Reading a minibinder's interface with HPr

The starting design is a 94-residue helical minibinder that rests its first and fourth helices against an HPr family phosphocarrier protein from Pygmaiobacter massiliensis.

Target sequence: MQQFSCTLADPEGLHARPAGKLVSLACSYASVIELHKAEKTANCRRLFALLSLCVRSGEPITFTAEGEDEEAAIAALRAFVLTLS

Starting design: SAELFKMFLKFMLQILEDRKKKRKGKGKKESEEAIREMKEYSKKILELVKQGKYKEAFKLLEEMVSELVNKYNFSEEYIDMINIGKAEVAEDLQ

Predicted starting complex, target first:
């Protein structure tokens, strides 16, 4: 399992556009990718679970990736988060 | 479930608002009309959901997506995002 913790700089947080892009990214990897905010978790292939987390700008979050391509998935997630700032 | 329809409609509205922000002049006016039409469809979809007619509501949701995407010539990026949400609603009905 690989993980990556961050905050989102986008003032709108994880709104519809970045959430949709995250789903597309998660679907391109065999690994199970999850987003954790406090005690809540959402599978990144599930758009409405992600939106329901209501991730705001500046809130600490953690991505986890578990699978055969988990290292590549985490690297892509790091790059993805940088595109949001 | 009823909640996924509401979430999809909210999601699609946010996508249309994002698309409107990136357009100017005549294209912005067309985007405003697309949003108005989407809101009219939403009222009908939510009424069917309230009645528990989920398959009918989904058929109307599909009709809405198809009409707006084609009438206003959405780019592939927006079509892909909308279809992600639509597929998730479809899976919930299974």
């Amino acid at each position: 399992m690989q993980q990556f913790s961050c905050t989102l700089a986008d003032p709108e947080g994880l709104h519809a556009r970045p959430a949709g892009k995250l789903v597309s990214l998660a679907c391109s990897y065999a690994s199970v990718i999850e987003l954790h905010k406090a005690e809540k978790t959402a599978n990144c292939r599930r758009l409405f679970a992600l939106l329901s987390l209501c991730v705001r700008s500046g809130e600490p979050i953690t991505f986890t990736a578990e699978g055969e391509d988990e290292e590549a998935a985490i690297a892509a997630l790091r790059a993805f988060v940088l595109t949001l700032s | 479930s009823a909640e996924l329809f509401k979430m999809f409609l909210k999601f699609m509205l946010q996508i249309l608002e994002d698309r409107k922000k990136k357009r100017k002049g005549k294209g912005k006016k067309e985007s405003e009309e697309a949003i108005r039409e989407m809101k009219e469809y939403s009222k009908k979809i939510l009424e069917l959901v309230k009645q528990g007619k989920y398959k009918e509501a989904f058929k109307l949701l599909e009709e809405m997506v198809s009409e707006l995407v084609n009438k206003y010539n959405f780019s592939e990026e927006y079509i892909d995002m909308i279809n992600i949400g639509k597929a998730e609603v479809a899976e919930d009905l299974q």

Binder Leu4, Met7, Phe8 and Phe11 gather around target Phe48, while binder Ile84 lies against target Val23 and Leu47. Binder Asp18 and Glu77 form salt bridges with target Arg17, and binder Glu88 hydrogen-bonds to the target backbone at Leu47 and Phe48.

The structures are models, and whether a mutation strengthens, weakens or maintains binding is decided by computation, without measurement. All mutations are in the binder. Each variant is built on and compared with the reference, the best design so far.

What does M81L do in helix 4? It is expected to help, and the variant becomes the reference. Met81 lies against target Arg17, whereas Leu81 settles against Gly20. Glycine leaves the target's helix surface exposed, which may suit a shorter, branched hydrophobic side chain.

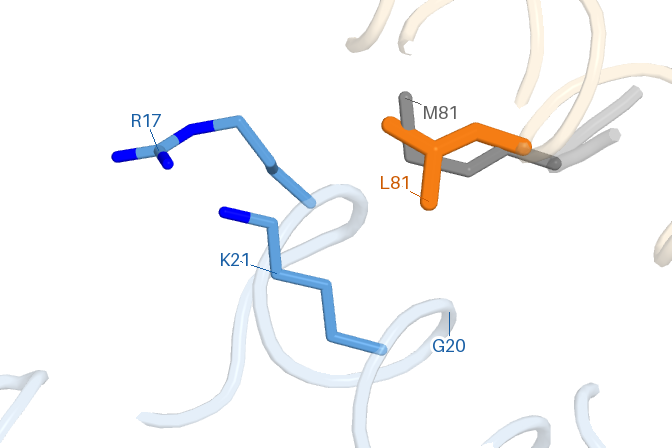
M81L beside target Arg17, Gly20 and Lys21, with the old side chain gray, the new one orange and the target's residues blue. The close-ups each come from a single predicted structure, whose polar contacts are dashed; the description keeps to bonds found in a majority of the models.

How do L4W, K22E and E88D fare together? They are expected to hurt. Trp4 still touches target Phe48, and Asp88 keeps the backbone hydrogen bonds. Glu22 replaces a like-charge encounter with a salt bridge to target Arg17, but binder Asp18 loses its own bridge there. The gain may be only a trade, and no single mutation can be blamed.

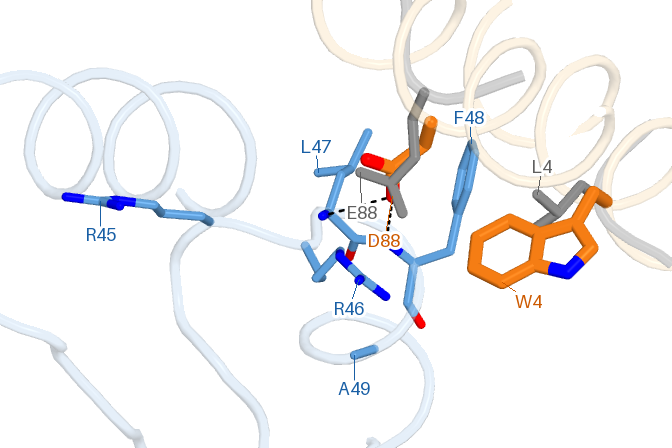
E88D and L4W near target Arg46, Leu47 and Phe48.

What about M7F, F11Y and K22R? Predicted binding holds steady, and the reference stays. Phe7 takes over the contact with target Phe48, and Arg22 leaves a positive charge beside target Arg17. Tyr11 keeps target Ala16, Leu47 and Phe48 but loses Leu51. Individual effects could be cancelling out.

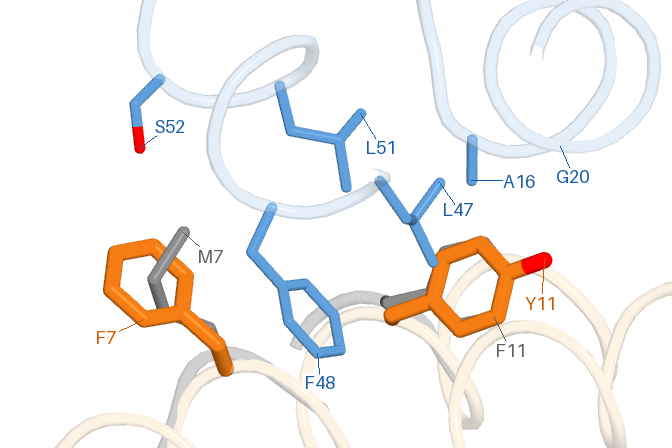
F11Y and M7F with target Ala16, Leu47, Phe48 and Leu51.

Does E33G matter in helix 2? It is expected to make little difference and is not kept. Neither side of the exchange has a lasting target contact, and the model appears to tolerate glycine's flexibility here.

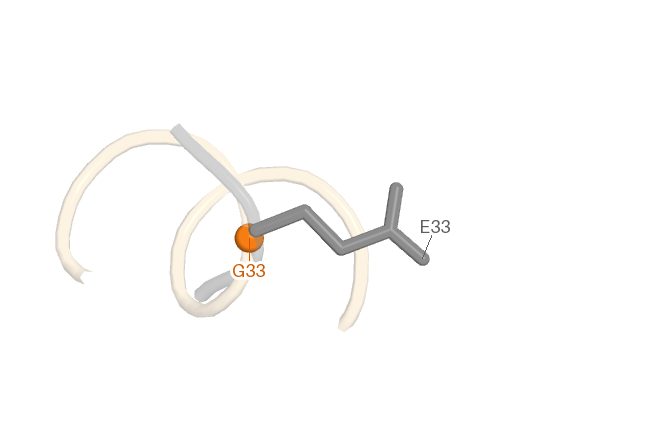
E33G, with no target residue near enough to draw.

What happens with I15F, K22E and I84F? The combination is expected to hurt badly, and the binder can no longer be placed reliably. In the reference, Ile15 meets target Ala16, Lys22 sits near Arg17, and Ile84 meets Val23 and Leu47. The aromatic rings may crowd these sites, though that is a guess without a dependable structure.

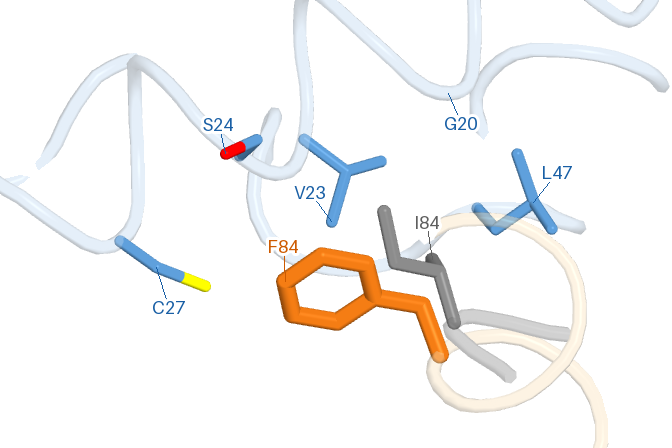
I84F near target Gly20, Val23, Ser24 and Leu47.

How does the design respond to L4V, L81S and E88G? These are expected to hurt a great deal. Val4 still reaches target Phe48, but Ser81 loses Gly20, and Gly88 only grazes Phe48, giving up the glutamate's packing and backbone hydrogen bonds. Binder Phe11 also loses Phe48. Stripping contacts from helix 4 is a plausible cause, although the mutations are not separated.

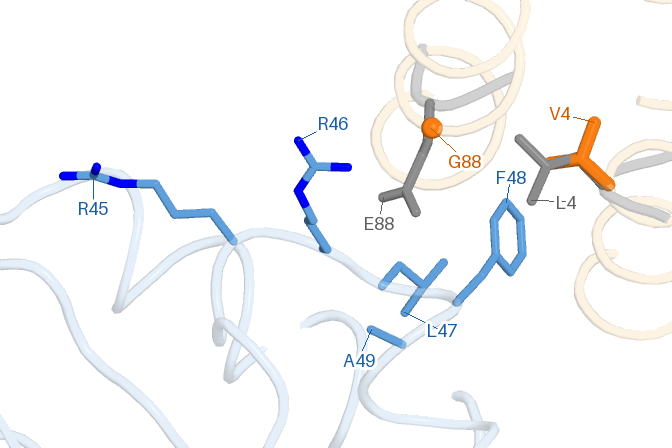
E88G and L4V near target Arg46, Leu47 and Phe48.

What is the effect of I84V? The prediction is essentially unchanged, so Ile84 stays. Valine is one carbon smaller but still reaches target Val23 and Leu47, suggesting that either branched side chain covers this hydrophobic patch.

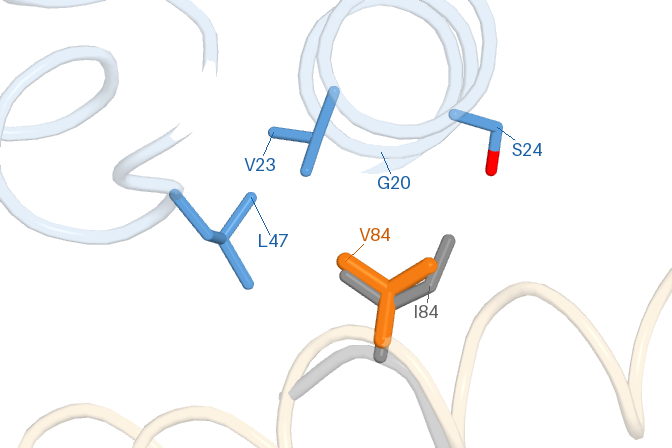
I84V against target Val23 and Leu47.

And E77H, also in helix 4? It is expected to hurt. In the reference, Glu77 forms salt bridges with target Arg17 and Lys21. Histidine offers only a hydrogen bond to Arg17, and binder Phe11 loses target Leu51. A largely neutral ring is probably a poor substitute for an acid between positive charges.

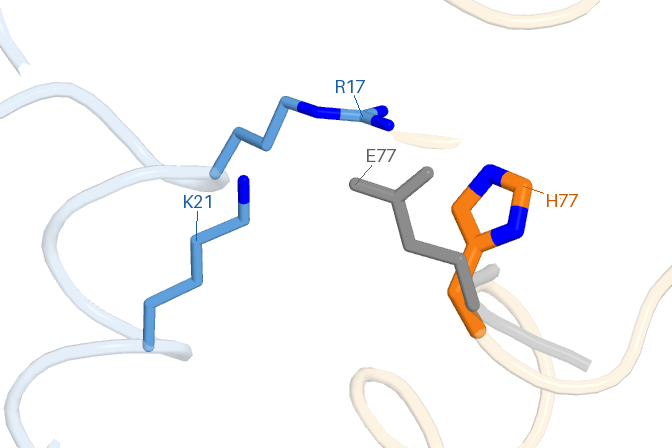
E77H beside target Arg17 and Lys21.

What follows from G85W? It is expected to hurt severely, leaving no trustworthy model of the complex. Gly85 only brushes target Leu47 and Phe48. What looks like spare room may be the clearance that lets helix 4 approach, with no space for tryptophan.

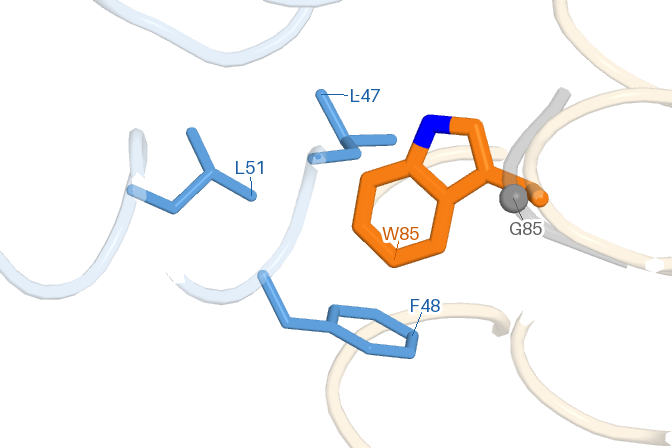
G85W near target Leu47, Phe48 and Leu51.

Where do Q14Y, I84P and E88D lead? Together they are expected to hurt greatly, and the binding arrangement becomes uncertain. They alter Gln14, which hydrogen-bonds to the backbone of target Ala16, along with Ile84 and Glu88, which both touch target Leu47. Proline tends to disrupt helices, making it a suspect, but its share is unknown.

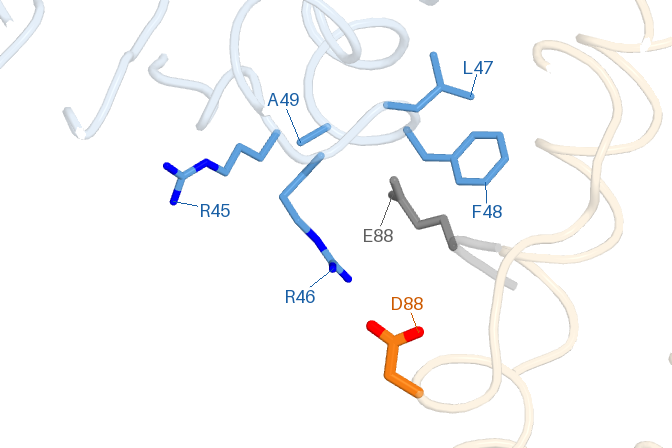
E88D near target Arg46, Leu47 and Phe48, with the variant laid onto the earlier design's pose.

Does K21N shift the prediction? Binding is expected to stay about level, and the reference is retained. Binder Lys21 forms a salt bridge with target Glu12, while asparagine makes no steady contact. That bridge seems to contribute little, perhaps because water competes for both charges.

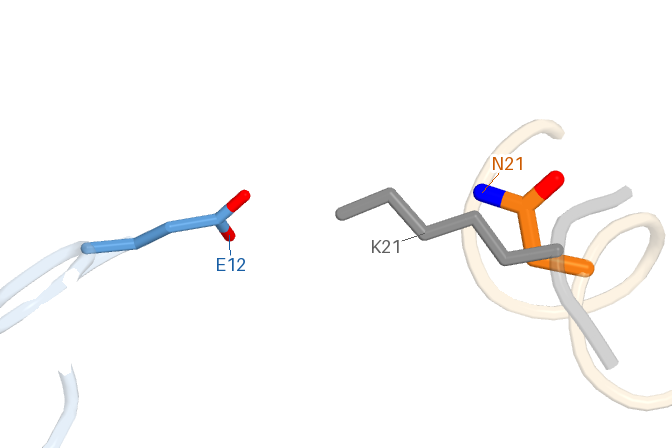
K21N near target Glu12.

What does F11W do in helix 1? It is expected to hurt considerably. Tryptophan touches the same target residues as phenylalanine: Ala16, Leu47, Phe48 and Leu51. However, binder Gln14 and Ile15 lose their packing against target Ala16, and Glu77 loses its bridge to target Lys21, though Ile84 gains Gly20. The double ring may be wedging its neighbours away.

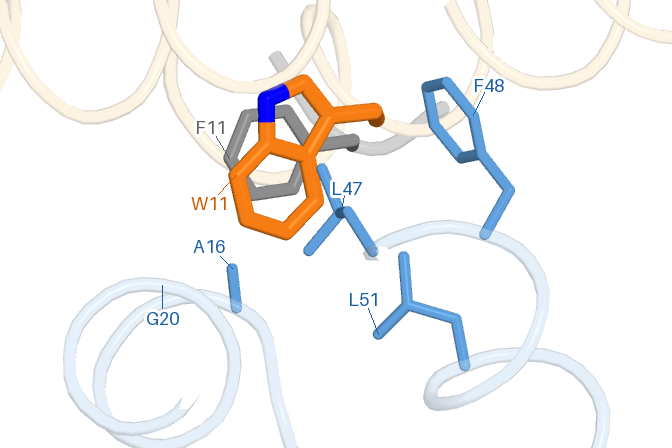
F11W among target Ala16, Leu47, Phe48 and Leu51.

How does F11Y fare alone? It is expected to help and joins Leu81 in the reference. Tyrosine keeps phenylalanine's contacts with target Ala16, Leu47, Phe48 and Leu51, so these do not explain the gain. A single ring appears to fit, and M7F, K22R or both may have masked the benefit earlier.

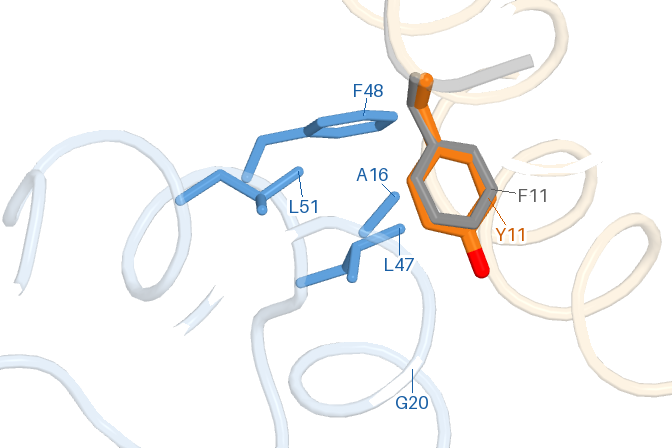
F11Y among target Ala16, Leu47, Phe48 and Leu51.

What comes of K26P, Y54F and Y78D? The set is expected to help, and all three enter the reference. Positions 26 and 54 have no steady target contact before or after. Tyr78 only skims target Arg17, whereas Asp78 forms a salt bridge with it. Binder Leu81 also gains Arg17, while Ile15 loses Ala16 and Arg17. The new charge pair is a likely contributor, but is not tested alone.

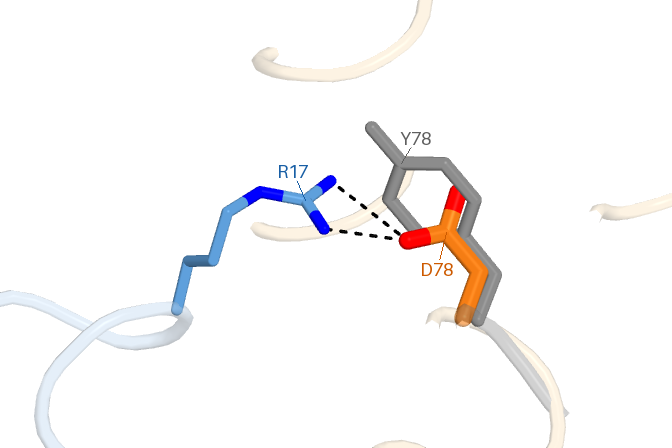
Y78D beside target Arg17.

Do P26K, E62S and D92A change anything? They are expected to leave binding much as it is, and are set aside. None of these positions, in helices 2, 3 and 4, holds a target contact in either form. Restoring lysine at no apparent cost suggests that Pro26 is not behind the previous gain.

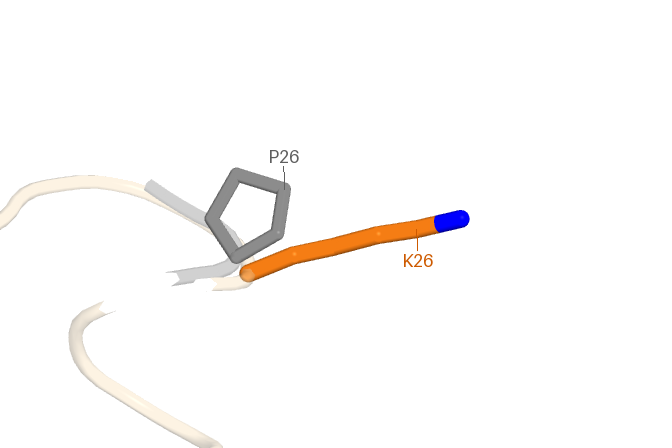
P26K, with no target residue near enough to draw.

What if the charge is reversed with D78R? This is expected to hurt, so Asp78 remains. The salt bridge to target Arg17 gives way to two positive side chains close together. Repulsion probably replaces attraction, supporting the value of an acid here.

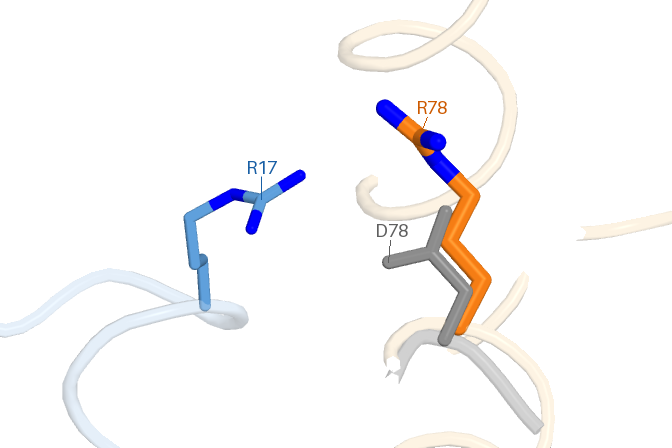
D78R beside target Arg17.

How do Q14W, K21H and V89E work out? They are expected to hurt substantially and are dropped. Trp14 touches target His15, Ala16 and Arg17 and hydrogen-bonds to Glu12, but loses glutamine's bond to the Ala16 backbone. His21 gives up the bridge to target Glu12, and Glu89 has little of valine's contact with target Phe48, although binder Glu88 gains a bridge to Arg46. Since K21N is tolerated, positions 14 and 89 are the likelier sources of the loss.

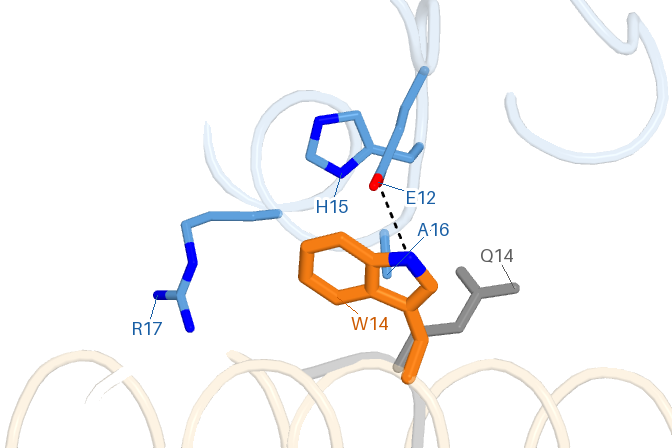
Q14W near target Glu12, His15, Ala16 and Arg17.

The best design overall carries F11Y, K26P, Y54F, Y78D and M81L. It is predicted to bind far better than the start, and its interface is modelled with confidence.

Final design: SAELFKMFLKYMLQILEDRKKKRKGPGKKESEEAIREMKEYSKKILELVKQGKFKEAFKLLEEMVSELVNKYNFSEEDIDLINIGKAEVAEDLQ

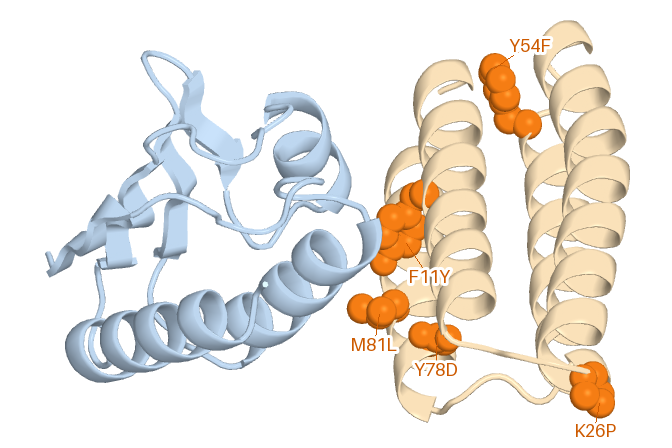
The final complex, with the target pale blue, the binder pale orange and side chains that differ from the start as orange spheres.

The predictions favor a binder that covers the target's hydrophobic patch without crowding it. Binder Leu4, Met7, Phe8 and Val89 surround target Phe48, and position 11, facing target Ala16, Leu47 and Leu51, does best with tyrosine. Helix 4 favors leucine at 81, isoleucine or valine at 84, and glycine over tryptophan at 85.

Around that patch, the predictions favor acids at binder positions 77 and 78, which join Asp18 in pairing with target Arg17. Gln14 and Glu88 bond to the target backbone and look worth keeping, though they are only ever changed alongside other residues. Binder positions 21, 26, 33, 62 and 92 appear more forgiving. The changes to avoid are tryptophan at 11 or 85, loss of the acid at 77, and a positive charge at 78.